# Designing a minibinder against a Polymorphobacter VOC family protein

Target, a VOC family protein from Polymorphobacter: MSPFHLAFRIDAIEPTRHFYAGLLGCRQGREAANWIDFEFYGHQISAHVGPRPEKVLMTRVDDEEVPLSHFGAIVDWPEWQRLAERIAASGNDFVVTPHVRFAGQPGEQGTFFVADPSGNVLEFKAFRDRSAIFANDHNDGSVGEQAA

Starting binder: MSLIEKYFTPEDLEKAREHFPIMMEALEKKLKKVEENGEGEEAAEKILKRFSKNFKVLAKIYLN

Here is the predicted structure of the unmutated complex.
């Protein structure tokens, strides 16, 4: 499977390096004065210094409001716990605290949201059953709700 | 009672050390650094409040 590529806006290189390489453990790629790349769970993400947007569109996940545009990774259950512990141990607060969605249903997943130093929001998920990641079945309570 | 016991029962502390070693190792390092820097009890309390809150969140998921 080919890696995807995602470009996103940041405020500054050094806080971004500390978050993605330091806290999340991503391997750093190439770097210039105004951008830095990381290997992010087998994919390339490219962070570019730029102005903050004037408006951020929001959506709802369960009873929480998060930016419509967010990115992240689906990891296995042990890595999800290790990430949650690392973030909990840092100075960062969760945007949405770790919790389980669709408990007892085919799409049962752990999820949490965290912001990077520039306000970009990341979601990390783990599925109880990996075969459910790309399933097209129905979960109770998912109508009118976005899976984040 | 000690400062840590204001935020963790002895049972919770034992569980946290057993099940969440990454978080608890980081807590111990942060508290040691606060003491070494002479930052005082208020700084230590802020750290303990945050870690206690995070422990309860994680314990609800992993220690039901």
């Amino acid at each position: 499977m080919s890696p995807f590529h995602l470009a996103f806006r940041i405020d500054a290189i050094e806080p971004t390096r500390h978050f993605y390489a330091g806290l999340l453990g991503c391997r750093q790629g190439r770097e210039a004065a105004n951008w830095i790349d990381f290997e992010f769970y087998g994919h390339q993400i490219s962070a570019h210094v730029g102005p903050r947007p004037e408006k951020v569109l929001m959506t709802r996940v369960d009873d929480e409001e998060v930016p419509l545009s967010h990115f992240g990774a689906i990891v296995d259950w042990p890595e999800w716990q290790r990430l949650a512990e690392r973030i909990a141990a840092s100075g960062n607060d969760f945007v949405v605290t770790p919790h389980v969605r669709f408990a007892g249903q085919p799409g049962e997943q752990g999820t949490f949201f965290v912001a990077d130093p520039s306000g970009n929001v990341l979601e990390f998920k783990a599925f109880r059953d990996r075969s459910a990641i790309f399933a097209n079945d129905h979960n109770d309570g998912s109508v009118g709700e976005q899976a984040a | 009672m000690s400062l840590i016991e204001k935020y963790f029962t002895p049972e919770d502390l034992e569980k946290a050390r057993e099940h969440f070693p990454i978080m608890m190792e980081a807590l111990e390092k942060k508290l040691k650094k606060v003491e070494e820097n002479g930052e005082g009890e208020e700084a230590a309390e802020k750290i303990l409040k945050r870690f206690s809150k995070n422990f309860k969140v994680l314990a609800k998921i992993y220690l039901n």

Every structure and binding outcome here was computed, and none was measured.

## Phenylalanine 20 to tyrosine, phenylalanine 51 to alanine, isoleucine 61 to proline, tyrosine 62 to lysine

This variant's predicted affinity sank below that of the starting design, which remained the incumbent. In the binder's fourth helix, Phe51 had rested on target Ala89, Ile61 on Trp80, Pro98 and His99, and Tyr62 on Trp77, Trp80 and Gln81. Binder loop residue Phe20 had touched target Gln81 and Glu85. The variant could not be placed reliably. Proline disrupts helices, and alanine and lysine give up aromatic surface, but no replacement was tested separately.

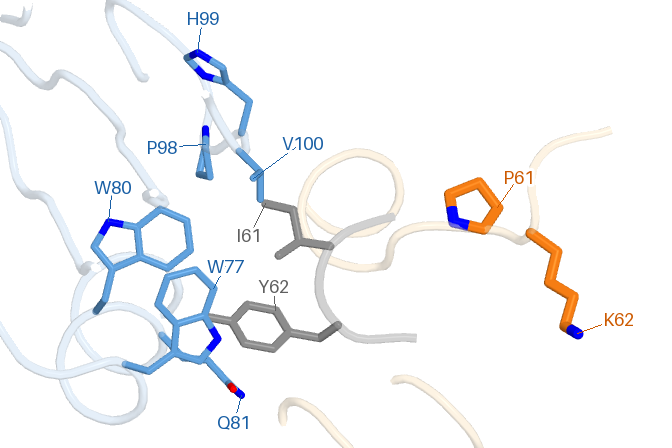
Tyrosine 62 to lysine and isoleucine 61 to proline are overlaid on the earlier pose, with old side chains gray, new ones orange and target residues, including Trp80 and Pro98, blue. These views use one predicted model apiece and draw its polar contacts as dashes; the text follows the consensus of the predictions, so the two can differ.

## Isoleucine 22 to valine, phenylalanine 51 to tyrosine

These replacements were predicted to reduce affinity compared with the incumbent. Ile22, in the binder's third helix, had lain against target Arg82, Glu85 and Arg86. No dependable pose emerged. Valine's shorter reach or tyrosine's hydroxyl near target Ala89 could have been responsible.

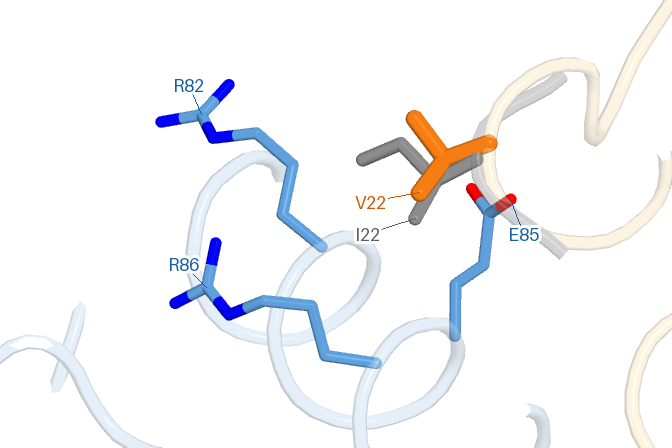
Isoleucine 22 to valine is overlaid on the earlier pose beside target Arg82, Glu85 and Arg86.

## Phenylalanine 51 to methionine

For the methionine variant, predicted affinity rose sharply, and it became the incumbent. Binder Met51 touched target Ala89 just as phenylalanine had, but its neighbours shifted. Binder Arg50 gained a hydrogen bond to the target's Gly91 backbone, Leu58 exchanged target Pro98 for Ala84, and Ile61 reached target Val100. A flexible side chain may have let the fourth helix settle better than a rigid ring allowed.

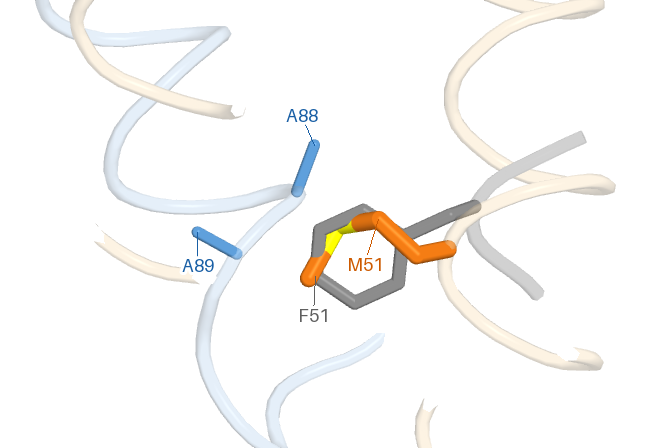
Phenylalanine 51 to methionine is shown beside target Ala88 and Ala89.

## Tyrosine 62 to phenylalanine

The phenylalanine variant's computed affinity stayed about level with the incumbent's, so tyrosine was kept. The binder's ring still met target Trp80, Gln81 and Ala84, although both it and binder Ile61 lost contact with Pro98. The hydroxyl apparently contributed little here.

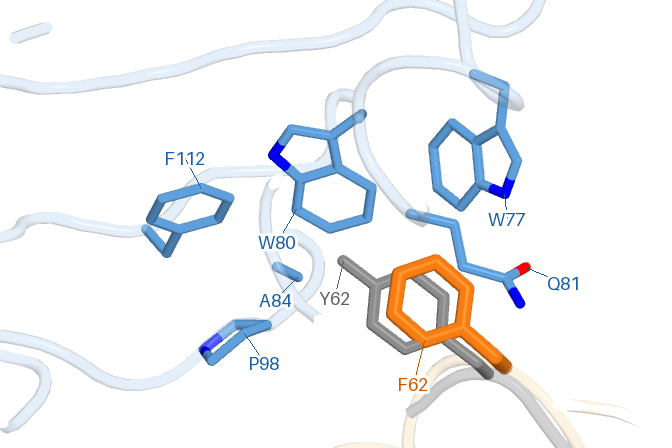
Tyrosine 62 to phenylalanine is shown with target Trp80, Gln81, Ala84 and Pro98.

## Histidine 19 to tyrosine, isoleucine 22 to valine, methionine 23 to glycine, tyrosine 62 to phenylalanine

Together, these replacements were predicted to reduce affinity greatly. His19, in the binder's second helix, had hydrogen-bonded through its backbone to target Gln81, as Ile22 and Met23 had to target Glu85. The variant's position was uncertain. Phe62 had been tolerated alone, so suspicion fell on the other three, including a glycine that could loosen the third helix.

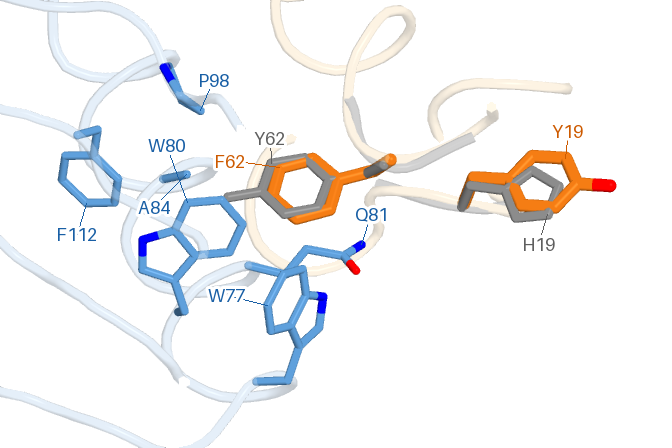
Tyrosine 62 to phenylalanine and histidine 19 to tyrosine are shown with target Trp77, Trp80 and Gln81.

## Histidine 19 to glutamate, isoleucine 22 to leucine

For this pair, modelled affinity fell far below the incumbent's. Binder His19 had bonded to target Gln81, and binder Ile22 had leaned on Arg82 and Glu85, but no reliable arrangement remained. An added negative charge near target Glu85 might have been unfavorable, or leucine's different branching might have fitted poorly.

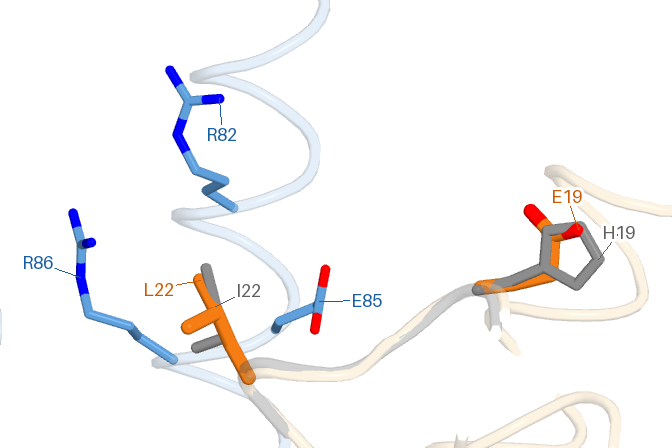
Isoleucine 22 to leucine and histidine 19 to glutamate are overlaid on the earlier pose near target Arg82, Glu85 and Arg86.

## Phenylalanine 20 to histidine

The histidine variant's predicted affinity sank far below the incumbent's. Binder Phe20 had covered target Gln81 and Glu85, whereas the variant found no convincing placement. Those target side chains have nonpolar stems beneath their polar tips, which probably suited phenylalanine better than a smaller, more polar ring.

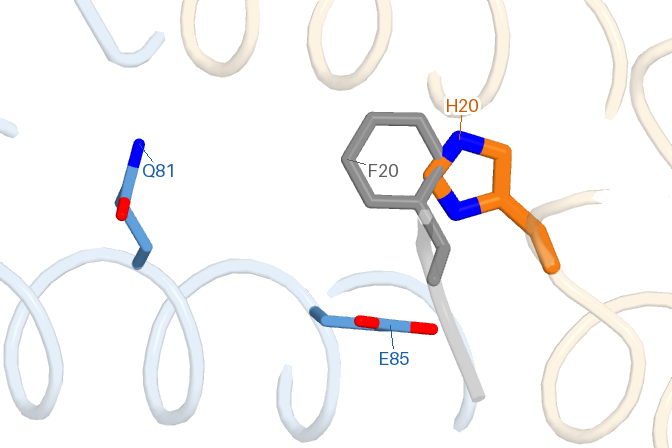
Phenylalanine 20 to histidine is shown beside target Gln81 and Glu85.

## Phenylalanine 20 to leucine, isoleucine 22 to alanine, arginine 50 to tyrosine, asparagine 54 to aspartate

This combination was predicted to weaken binding severely. On the binder's fourth helix, Arg50 had bonded to the backbone of target Gly91 and Asn92 and formed a salt bridge with Asp93, while Asn54 had bonded to the target's Ala88 backbone. The new contacts could not be resolved. Tyrosine lacks arginine's charge, aspartate lacks asparagine's hydrogen-bond donor, and the other replacements shrank the surface facing target Glu85. Any of these could have mattered.

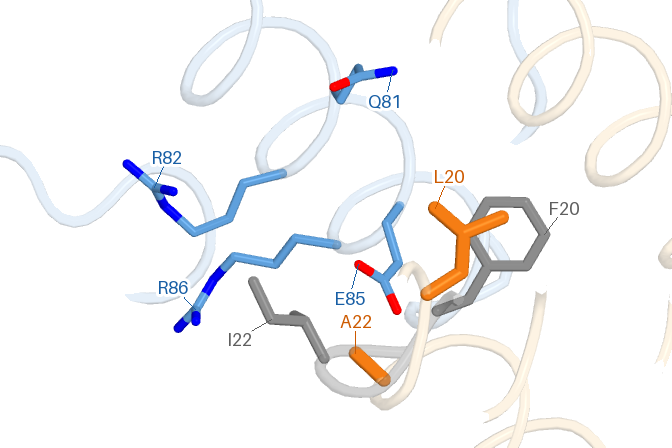
Isoleucine 22 to alanine and phenylalanine 20 to leucine are shown with target Gln81, Arg82, Glu85 and Arg86.

## Lysine 30 to phenylalanine, asparagine 54 to aspartate, valine 57 to alanine, leucine 58 to arginine

For this variant, computed affinity fell steeply relative to the incumbent. Lys30, in the binder's third helix, had grazed target residues 89 to 91. In the fourth, Val57 had touched target Thr97, and Leu58 target Ala84 and Glu85. No trustworthy pose was found. Plausible causes included crowding a charged arginine into leucine's place and losing the bond from binder Asn54 to target Ala88.

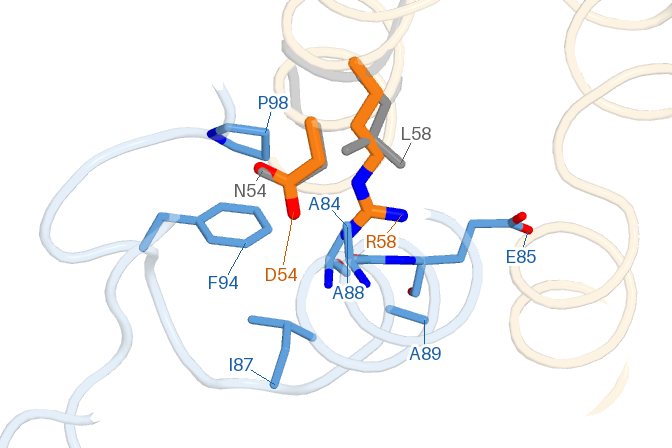
Leucine 58 to arginine and asparagine 54 to aspartate are overlaid on the earlier pose near target Ala84, Glu85 and Ala88.

## Alanine 26 to serine

The serine variant's predicted affinity dropped far below the incumbent's. Ala26, in the binder's third helix, had only brushed target Ala89, yet the variant could not be positioned with confidence. So slight a contact did not explain the loss.

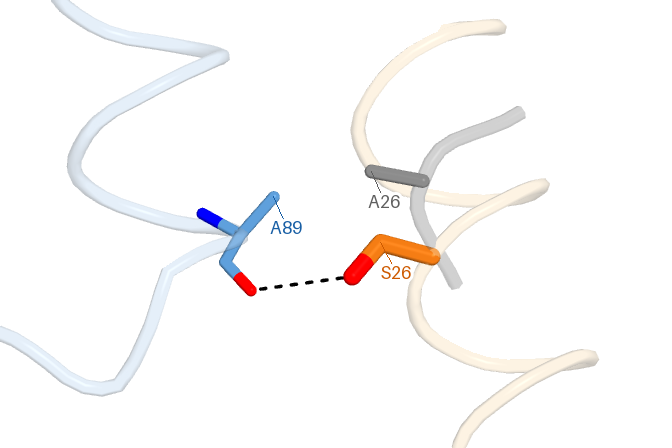
Alanine 26 to serine is shown beside target Ala89.

## Valine 57 to isoleucine, isoleucine 61 to alanine

These replacements were predicted to enhance affinity, and both joined Met51 in the new incumbent. Binder Ile57 kept valine's contact with target Thr97. Binder Ala61 touched only target Pro98, giving up Trp80, His99 and Val100. Moving bulk one turn back along the helix may have improved the fit, although the contacts did not establish why, and neither replacement could be credited alone.

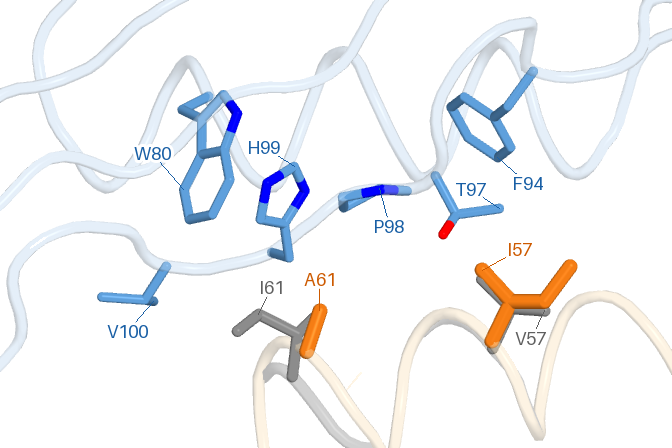
Isoleucine 61 to alanine and valine 57 to isoleucine are shown with target Trp80, Thr97 and Pro98.

## Methionine 23 to valine

For the valine variant, modelled affinity fell relative to the incumbent. Binder Val23 kept methionine's packing and backbone hydrogen bond with target Glu85. Elsewhere, binder Ile22 moved from target Arg82 to Arg86, Arg50 lost its bond to target Ser90, and Leu58 left target Ala88. New contacts from binder Ala26 to Ala89 and binder Ile57 to Pro98 apparently did not compensate.

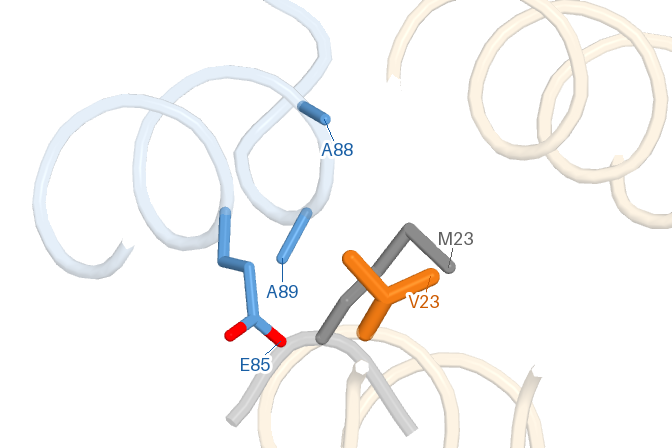
Methionine 23 to valine is shown beside target Glu85, Ala88 and Ala89.

## Alanine 26 to glutamate, asparagine 54 to aspartate, alanine 61 to glutamine, tyrosine 62 to glutamate

This variant's expected affinity sank far below the incumbent's. The binder took a different pose, with the replaced positions leaving target Trp80, Ala88, Ala89 and Pro98 for residues 13 to 18 and Pro117. There, binder Glu26 and Asp54 lay near like charges, target Glu31 and Glu14. Three added acids probably suited the original, largely nonpolar patch poorly.

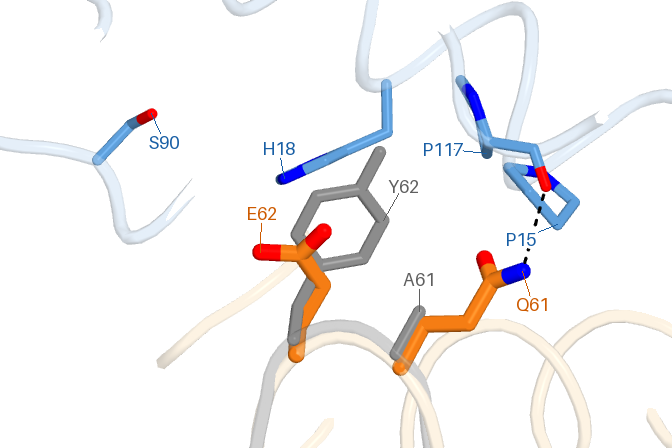
Tyrosine 62 to glutamate and alanine 61 to glutamine are shown near target Pro15, His18 and Pro117, with the old binder overlaid on the new pose.

## Arginine 50 to glutamate

This charge reversal was predicted to roughly preserve affinity, and the incumbent kept arginine. Binder Arg50 had bonded to the backbone of target Ser90, Gly91 and Asn92 and paired with Asp93, whereas Glu50 merely skimmed Ala88 and Gly91. Binder Lys53 took up a salt bridge with Asp93, which may have offset the loss.

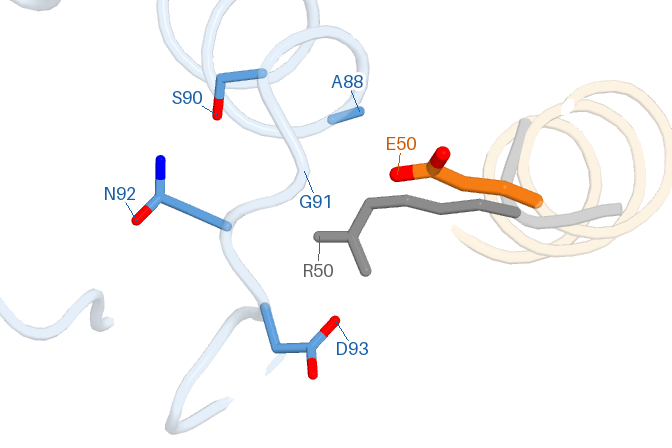
Arginine 50 to glutamate is shown with target Ser90, Gly91, Asn92 and Asp93.

## Leucine 58 to alanine

For the alanine variant, predicted affinity fell sharply. Binder Leu58 had spanned Ala84, Glu85 and Ala88 on the target helix, and without it no clear pose formed. Because the target's alanines protrude so little, the binder probably needed leucine's reach to fill the gap.

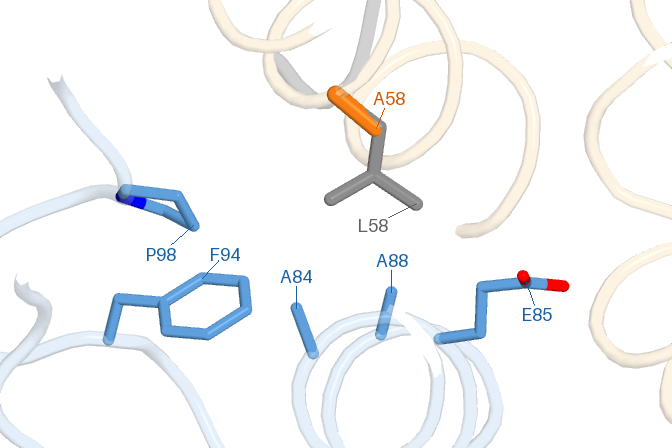
Leucine 58 to alanine is overlaid on the earlier pose beside target Ala84, Glu85 and Ala88.

## Arginine 17 to tyrosine, methionine 23 to valine, alanine 26 to serine, tyrosine 62 to phenylalanine

This variant's predicted affinity rose above the incumbent's, and all four replacements were kept. Binder Val23 moved from target Glu85 to Ala89, and binder Ser26 hydrogen-bonded to the backbone of Ala89, a residue that alanine had hardly touched. Binder Phe62 retained tyrosine's packing without its bond to the target's Trp80 backbone. Position 17, in the binder's second helix, made no lasting contact before or after.

Binder Lys30, Lys53 and Asn54 gained polar links to target Ser90, Asp93 and Asn92 respectively, while binder His19 and Phe20 released Gln81 and binder Ile22 released Arg82. Val23 and Ser26 had each lowered predicted affinity alone, so their effects seemed to depend on the surrounding sequence.

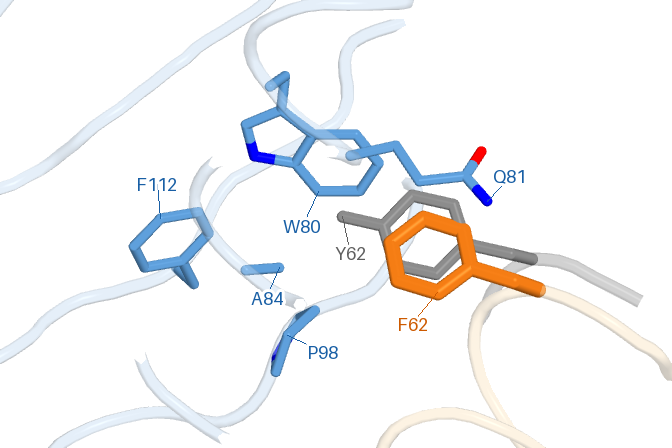
Tyrosine 62 to phenylalanine is shown against target Trp80, Gln81, Ala84 and Pro98.

## The resulting design

That variant was the best overall, with predicted affinity far above the start. It carried Tyr17, Val23, Ser26, Met51, Ile57, Ala61 and Phe62.

Final binder: MSLIEKYFTPEDLEKAYEHFPIVMESLEKKLKKVEENGEGEEAAEKILKRMSKNFKILAKAFLN

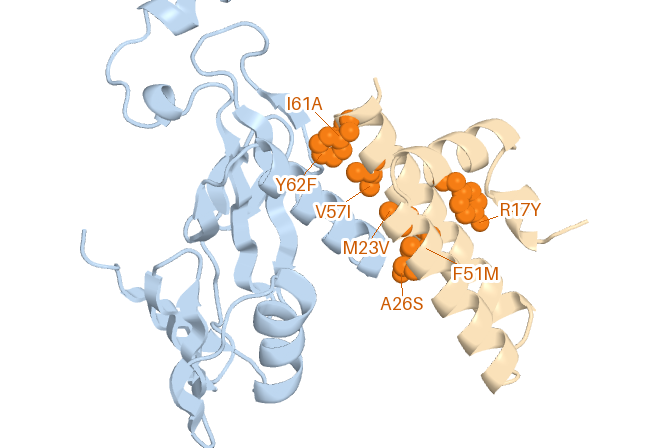
The final complex is shown with the target pale blue, the binder pale orange and side chains that differ from the start as orange spheres.

## What this target wanted from a binder

The predictions favored nonpolar packing along the target helix from Trp80 to Ala89. On the binder, this meant phenylalanine at 20 against Glu85, flexible methionine at 51 against Ala89, and leucine at 58 across Ala84 and Ala88, each supported by a single replacement. An aromatic ring at 62 covered target Trp80 with or without a hydroxyl, and binder Ile57 paired with a small Ala61 suited the target loop around Pro98.

Polar contacts gathered where the target helix ended. Binder Ser26, Lys30 and Asn54 bonded to its backbone, and binder Arg50 and Lys53 paired with target Asp93, though Arg50 appeared replaceable. Binder Ile22 and Val23 added packing on target Ala89.

The predictions disfavored histidine at binder position 20, alanine at 58, and Val23 or Ser26 introduced alone. Combinations that replaced Ile22, put aspartate at 54, or brought proline or glycine into the contacting helices also fared poorly, although those effects were never isolated.